# A nanobody against a bacterial putative restriction endonuclease domain

An alanine in one of the target's loops lay at the heart of this site, where CDR2 and CDR3 of the starting nanobody met. The target was a bacterial protein containing a putative restriction endonuclease domain. All structures and binding effects described here were computed, not measured.

Target sequence: MTLKTQPQYGFEDYLAAERAGCDVKHEYVNGEVFAMTGASFTHNLIVLNLGSELRARLKGTPCHVLPSDMRVRIEAANAGKYPDLVALCEAPRFHDDRQDVLLNPALIVEVLSASTEAYDRGGKFATYRRLPSLEEYVLVSQHRPLVEVFTRQPDGRWILSETEGLDAEVAFASLGCRVAMREIYDKVDFEQGERGED

Starting nanobody: QVQLVESGGGLVQAGGSLRLSCAASGFTEIIVKMHWYRQAPGKEREWVAAINFVLERTHYADSVKGRFTISRDNAKNTVYLQMNSLKPEDTAVYYCNVRTFSSRGYDGGYWGQGTQVTVSS

A model of the two together, with the target as the first chain:
């Protein structure tokens, strides 16, 4: 059983602690702080592959793509997160002049792991939907060539588009580009070791 | 055949207004975004505004936010840039850029030939 030791621990308290230097990064949700685990080799490879493909396609546009060290504040959810990738197509808005806390991402990517998948699909997405700027939320499987894109509609609904297979391309309407699944999964070994029991 | 035609440029006094048009034709793919860029003499091309046709959202550079408005004619593939409170710094050739999902890289997509806007003091 976990007891809260600081029931009035605000976002500014969390941010001060994160800025002071930590052994690990933490996420913040409404007074609670959660340590983040390190990412696998496959996770890091997918993040870099996708980030690189987006970077190449976005060059010459106003859009930026940023890696997982970019902290995001979701004010309406009283939360601070480190998405695996973020992108935005307007001037960045920051929490303060240090420019290390982004407020207006248009696209967020989470690369799924077994330990975080339920949260990434549920509570984390619910938190991110509270960002007025968010246009797309992207889930990338590590276990098979599958990318799911949730796209915010003009009427406020969210539509899921699923792309499966290495011969397909995934579209990112918010960014105005398409990325080949083969590029996202370049050099990825899909759990053949874990699934090799067959 | 894909064509982009900009129009509506001209000479205007500071504080005045102009409305630019970009008419797109010949596209077989869905147009995802249309952008306005501008290039002043001796300077690099800079992004001004965008409209996302799929998500129905508009975006602006900080230098023009509140003064410029991008819009579309839903019945046509035509985008407008309403430019109000014009300043001498807005003097440039304005280019329309169209992106589809197949567009790639820097300078990607389809470009018009540009229309000159000159703002005098």
């Amino acid at each position: 059983m976990t007891l809260k030791t600081q029931p009035q621990y605000g976002f500014e308290d969390y941010l001060a602690a994160e800025r002071a230097g930590c052994d690990v990064k933490h996420e913040y949700v409404n007074g609670e702080v959660f340590a983040m685990t390190g990412a696998s080799f496959t996770h890091n490879l997918i993040v870099l592959n996708l980030g690189s493909e987006l970077r190449a396609r976005l060059k010459g546009t106003p859009c930026h793509v940023l890696p997982s060290d970019m902290r995001v504040r979701i004010e309406a959810a009283n939360a601070g997160k480190y998405p695996d990738l973020v992108a935005l197509c307007e001037a960045p808005r920051f929490h303060d002049d240090r420019q290390d806390v982004l407020l207006n991402p248009a696209l967020i990517v989470e690369v799924l792991s077994a330990s975080t998948e339920a949260y990434d699909r549920g509570g984390k997405f619910a938190t991110y939907r509270r960002l007025p700027s968010l246009e797309e939320y992207v889930l990338v499987s590590q276990h098979r060539p599958l990318v799911e894109v949730f796209t915010r509609q003009p009427d406020g609904r969210w539509i899921l588009s699923e792309t499966e297979g290495l011969d397909a391309e995934v579209a990112f309407a918010s960014l105005g580009c398409r990325v080949a699944m083969r590029e996202i999964y370049d050099k990825v070994d899909f759990e053949q070791g874990e699934r090799g029991e067959d | 055949q894909v064509q982009l035609v900009e129009s509506g440029g001209g000479l205007v006094q500071a504080g005045g207004s102009l409305r630019l048009s970009c008419a797109a034709s010949g596209f077989t793919e869905i147009i995802v975004k249309m952008h306005w860029y501008r290039q002043a003499p001796g300077k690099e091309r800079e992004w001004v505004a965008a409209i996302n046709f799929v998500l129905e959202r508009t975006h602006y550079a900080d230098s023009v936010k509140g003064r410029f408005t991008i819009s579309r004619d839903n019945a046509k593939n035509t985008v407008y840039l309403q430019m109000n409170s014009l300043k001498p710094e807005d003097t440039a050739v304005y280019y329309c850029n169209v992106r589809t999902f197949s567009s790639r890289g820097y300078d990607g997509g389809y470009w018009g030939q540009g229309t000159q806007v000159t703002v005098s003091s």

Numbering ran sequentially along each chain, not by an antibody scheme. Each candidate was built on, and compared with, the current lead, which was initially the starting nanobody.

## 1. Lys33Asp and Val54Met

Binder Lys33 in CDR1 hydrogen-bonded to the backbone of target Ser174, and Val54 in CDR2 rested on target Ala173. Together the substitutions greatly reduced predicted binding, and no reliable pose emerged. The short aspartate may have lost the hydrogen bond, or methionine may have crowded the loop, but their effects could not be separated.

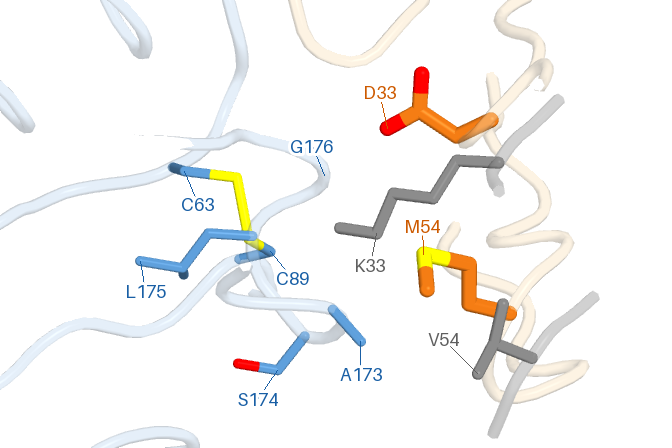
Lys33Asp and Val54Met near target Ala173 and Ser174, with old side chains gray, new ones orange and target residues blue. Throughout, dashed lines are the polar contacts of just the one model drawn; only those that persist from model to model count as bonds in the text.

## 2. His59Arg

Binder His59 in CDR2 lay against target Glu90 and hydrogen-bonded to it. Arginine was strongly disfavored by the calculation, which could not place the nanobody with confidence. Although its charge complemented glutamate, it was perhaps too long for the space the ring had filled.

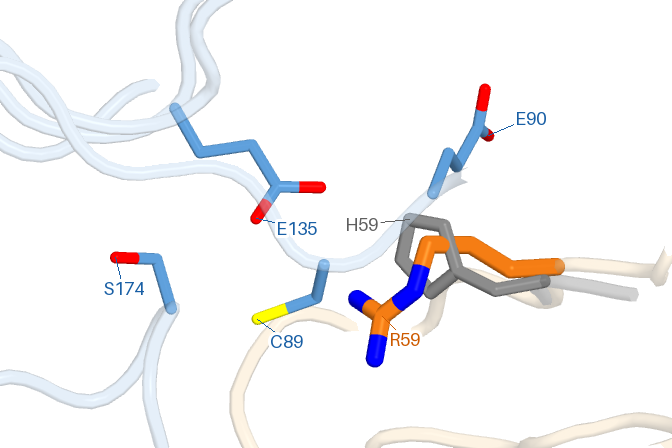
His59Arg with target Glu90 and Glu135.

## 3. Arg104Thr

Binder Arg104 in CDR3 sat close to another positive charge, Arg57 on a target helix. Threonine improved predicted binding, and this candidate became the current lead. The small, neutral side chain settled against target Arg57, probably replacing repulsion with useful contact.

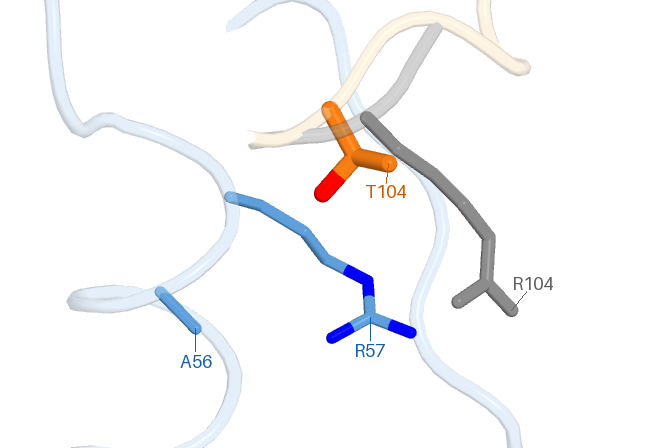
Arg104Thr beside target Ala56 and Arg57.

## 4. Val32Trp

Binder Val32 in CDR1 touched target Gly176. The tryptophan candidate was far inferior by the score and had no trustworthy pose. Glycine lets a partner approach the backbone closely, which likely left little room for a larger side chain.

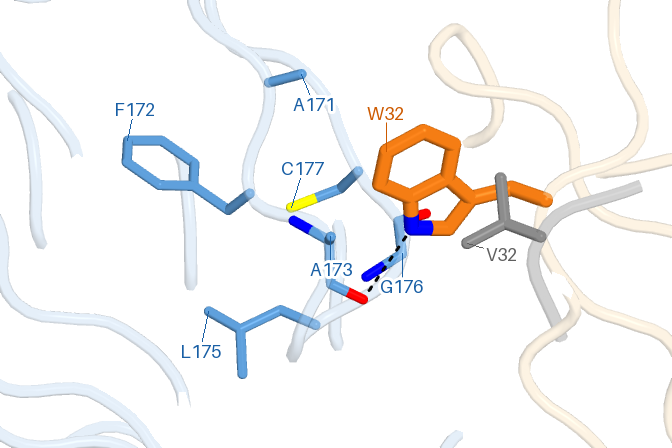
Val32Trp near target Ala173, Leu175 and Gly176.

## 5. Phe101Tyr

Binder Phe101 in CDR3 covered target Ala171, Ala173, Cys177 and Arg178, and shared a backbone hydrogen bond with the last. Tyrosine outperformed it in silico and was carried forward. It kept those interactions and also reached target Gly176, suggesting that the hydroxyl extended an already well-fitted ring.

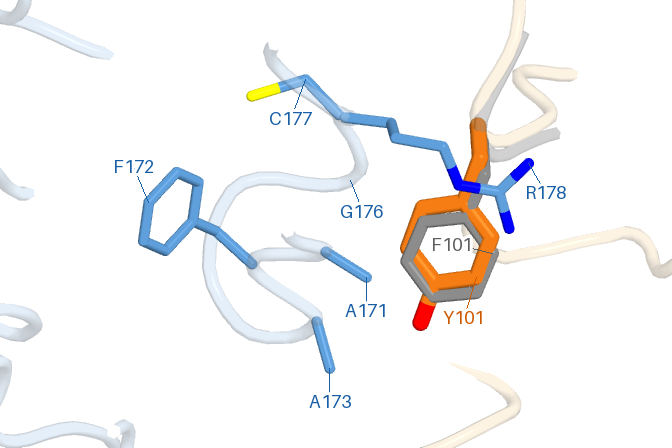
Phe101Tyr with target Ala171, Ala173, Gly176, Cys177 and Arg178.

## 6. Leu55Gln

Binder Leu55 in CDR2 nestled against target Glu135, Ala173 and Ser174. Glutamine was predicted to be highly deleterious, and the binding mode became uncertain. A polar amide may have been a poor replacement for leucine's branched hydrocarbon.

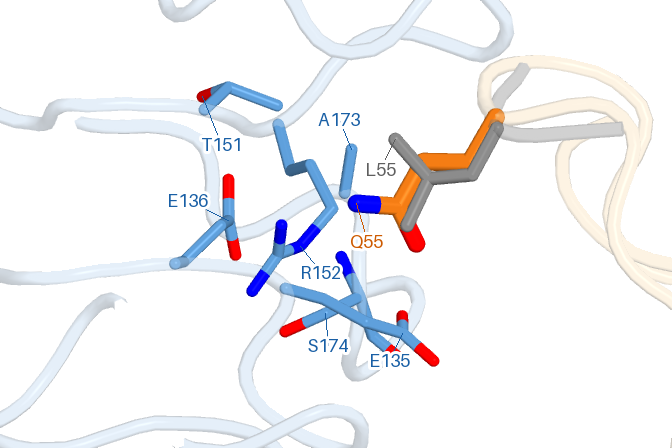
Leu55Gln near target Glu135, Ala173 and Ser174.

## 7. Leu55Met

Methionine was next tried in place of the same leucine, between target Glu135 and the Ala173 loop. Predicted binding fell sharply. Methionine kept leucine's contacts and added target Thr151, but binder Lys33 lost its hydrogen bond to target Ser174, and binder His35 left target Pro62. The longer chain may have shifted the nanobody, implying that shape mattered as well as hydrophobicity.

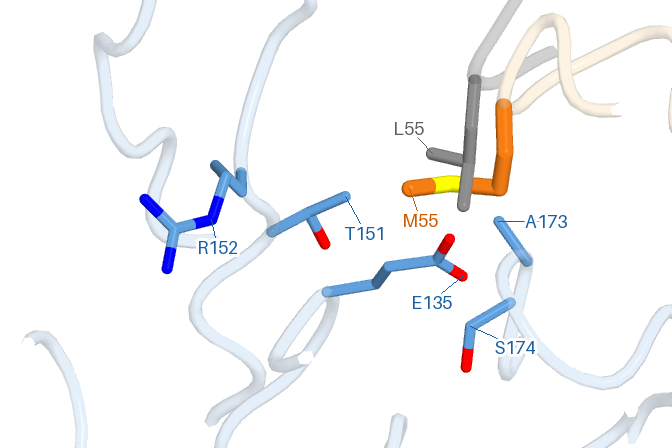
Leu55Met with target Glu135, Thr151, Ala173 and Ser174.

## 8. Gly105Ser

Binder Gly105 in CDR3 formed a backbone hydrogen bond with target Ala56. Serine left predicted binding essentially unchanged and was not kept. It made no lasting contact, and binder Thr104 slipped off target Arg57, so this end of the loop appeared able to move at little cost.

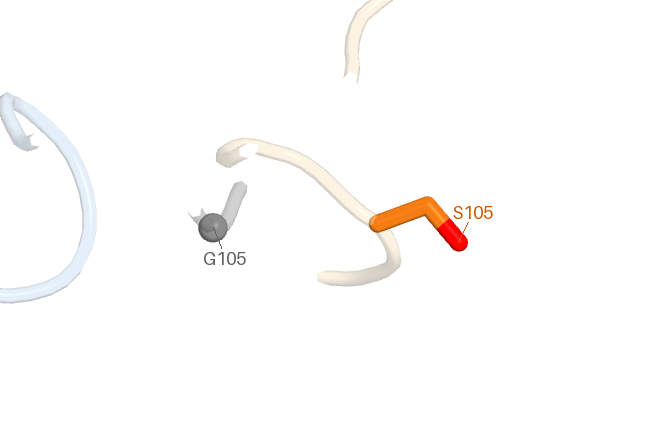
Gly105Ser, with the old binder laid onto the new pose and no target residue near enough to draw.

## 9. Tyr101Thr

Binder Tyr101 spread across target Ala171, Ala173 and Gly176 through Arg178. Threonine underperformed severely in silico, leaving no dependable pose. It was presumably too small to cover the surface that either aromatic ring had occupied.

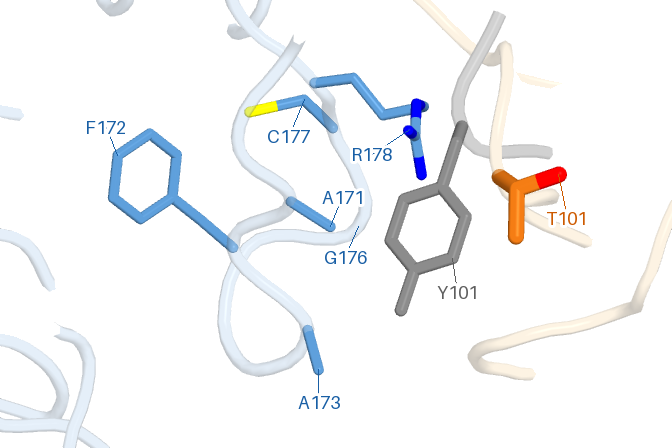
Tyr101Thr with target Ala171, Ala173 and Gly176 through Arg178.

## 10. Lys33Tyr

In the current lead, binder Lys33 bonded to the target Ser174 backbone and touched target Gly176. Tyrosine was predicted to be neutral, so lysine stayed. The ring preserved both interactions and added target Leu175, while binder His59 lost a hydrogen bond to target Glu135. A long hydrogen-bond donor seemed sufficient here, with or without positive charge.

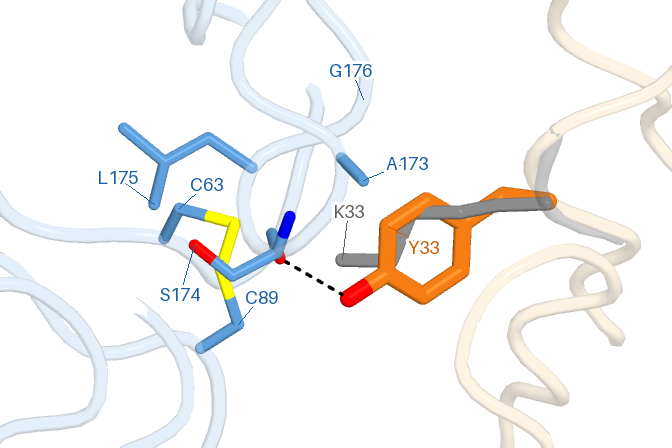
Lys33Tyr near target Ser174, Leu175 and Gly176.

## 11. Arg99Ser

Binder Arg99 in CDR3 hydrogen-bonded to the backbone of target Arg57 and leaned on target Thr61. The serine candidate scored about level with the current lead and was set aside. Serine only grazed target Gly176, and binder His35 lost target Pro62. Two gains may have compensated: binder Arg57 bonded to the target Pro132 backbone, and binder Lys65 formed a salt bridge with target Glu90.

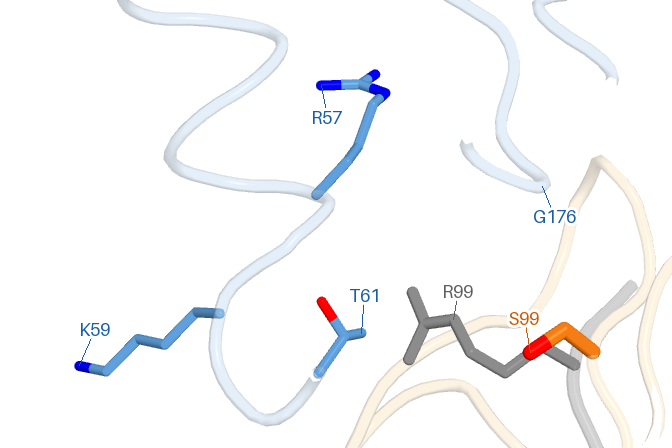
Arg99Ser with target Arg57, Thr61 and Gly176.

## 12. Val32Leu

Leucine, just one carbon larger, replaced binder Val32 against target Gly176. The calculation heavily disfavored it and settled on no convincing pose. Taken with the tryptophan result, this suggested a tight space suited to valine's compact shape.

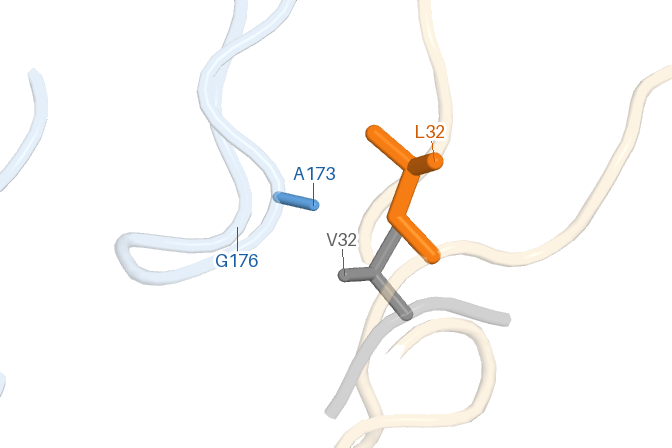
Val32Leu near target Ala173 and Gly176.

## 13. Tyr106Lys

Binder Tyr106 in CDR3 lay along target Lys59. With lysine, predicted binding was about the same, and the current lead stood. The new side chain found no stable partner, so the ring's contact had probably contributed little.

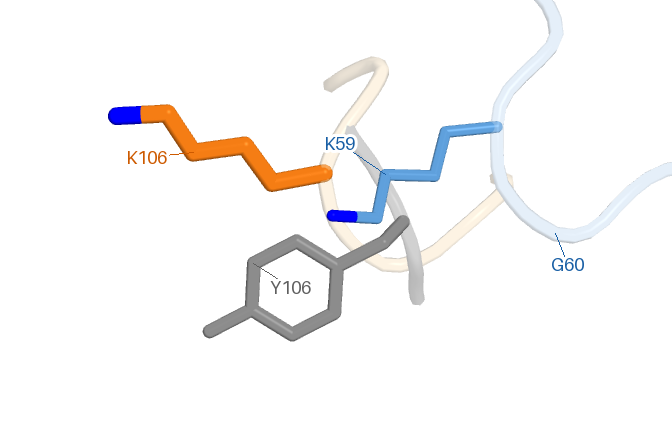
Tyr106Lys beside target Lys59 and Gly60.

## 14. Gly105Asp

Aspartate was placed at binder Gly105, whose backbone bonded to target Ala56. The calculation showed no real preference, and glycine was retained. Aspartate merely brushed target Ala56, Arg57 and Lys59, forming no salt bridge despite the nearby positive charges. Like serine, it seemed tolerated without being useful.

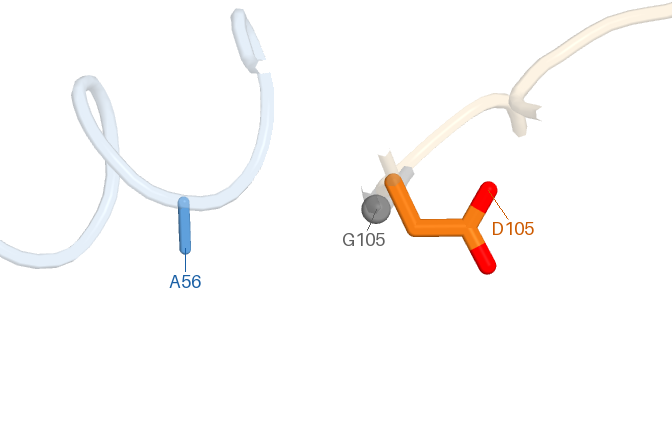
Gly105Asp beside target Ala56.

## 15. Leu55His

Histidine took the place of binder Leu55 against target Glu135, Ala173 and Ser174. This candidate was much inferior by the score, and its placement was unreliable. A flat, polar ring apparently matched the space poorly, in keeping with a need for both leucine's shape and its hydrophobicity.

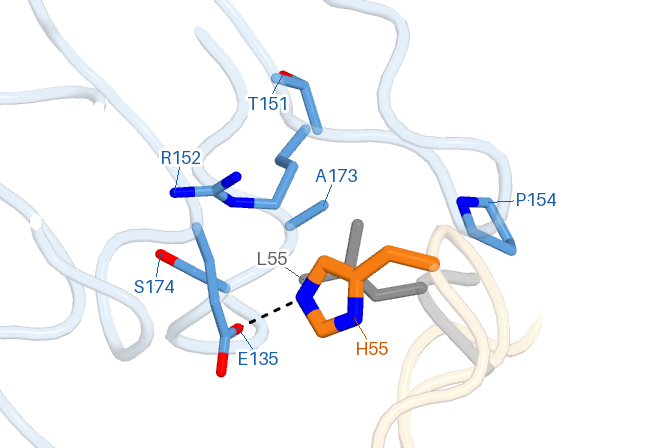
Leu55His near target Glu135, Ala173 and Ser174.

## 16. Val54Ile and Ser102Asp

Binder Val54 rested on target Ala173, while Ser102 in CDR3 had no consistent partner. The two substitutions together were predicted to be beneficial, and both entered the current lead. Isoleucine kept the Ala173 contact, and aspartate formed a salt bridge with target Arg178, despite lying near target Glu169.

Elsewhere, binder Lys33 reached target Leu175 and binder Arg57 bonded to the target Pro132 backbone. Binder His35 left target Pro62, and binder Arg99 lost its hydrogen bond. The salt bridge plausibly helped, but neither substitution was tested alone.

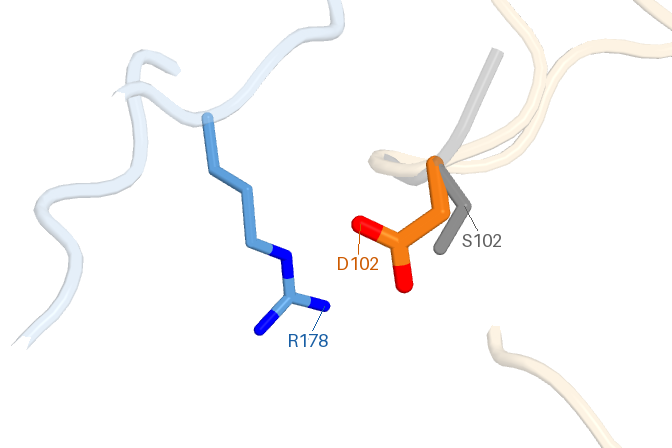
Ser102Asp beside target Arg178.

## 17. Asp102Arg

Binder Asp102 paired with target Arg178 and sat near target Glu169. Reversing its charge reduced predicted binding, so aspartate remained. Arginine bridged to Glu169 instead but approached the like charge of Arg178. Binder Val32, Lys33 and Arg57 also lost contacts with target Gly176, Leu175 and Pro132, respectively. Of the two charged neighbors, Arg178 appeared to be the better partner.

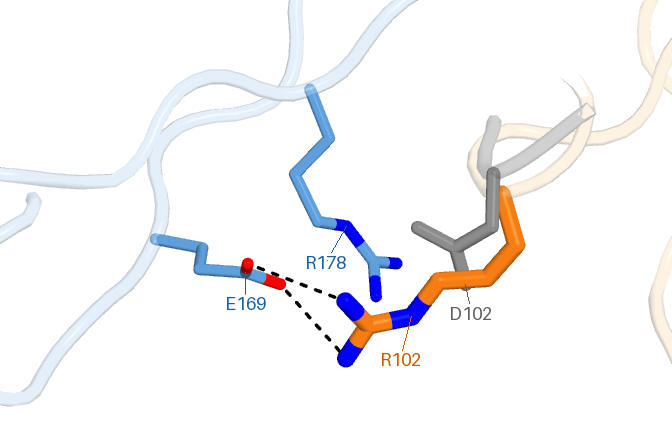
Asp102Arg with target Glu169 and Arg178.

## The final design

The best design was candidate 16, carrying Val54Ile, Phe101Tyr, Ser102Asp and Arg104Thr. It was far superior to the starting nanobody by the score, and its interface was predicted with confidence.

Final nanobody: QVQLVESGGGLVQAGGSLRLSCAASGFTEIIVKMHWYRQAPGKEREWVAAINFILERTHYADSVKGRFTISRDNAKNTVYLQMNSLKPEDTAVYYCNVRTYDSTGYDGGYWGQGTQVTVSS

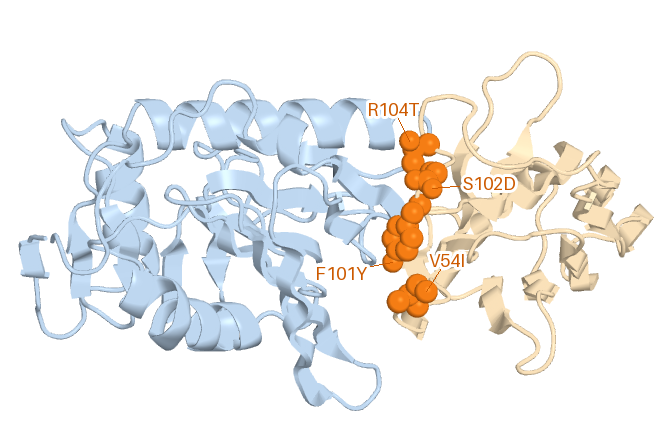
The final complex, with the target pale blue, the binder pale orange and side chains that differ from the start as orange spheres.

## What the predictions favored

The modelled interface centered on target Ala171 through Arg178. Against this stretch, the predictions favored an aromatic ring at binder position 101, preferably tyrosine, a compact valine at 32 and leucine at 55. Position 33 accepted lysine or tyrosine as a donor to the target Ser174 backbone, and position 54 accommodated valine or isoleucine.

Around that center, the calculation preferred histidine at binder position 59, facing target Glu90, and a small, neutral residue at 104, facing target Arg57. At 102 it favored aspartate over arginine, beside target Arg178. Binder positions 99, 105 and 106 tolerated the substitutions tried, without predicted gain. Framework Tyr37 and Trp47 contacted target Gly60 and Pro62 but were never varied.

The predictions argued against enlarging binder Val32, replacing Leu55 even with hydrophobic methionine, removing the ring at 101, or combining Asp33 with Met54. They also disfavored arginine at 59, and at 102 and 104, where it met the target's own arginines.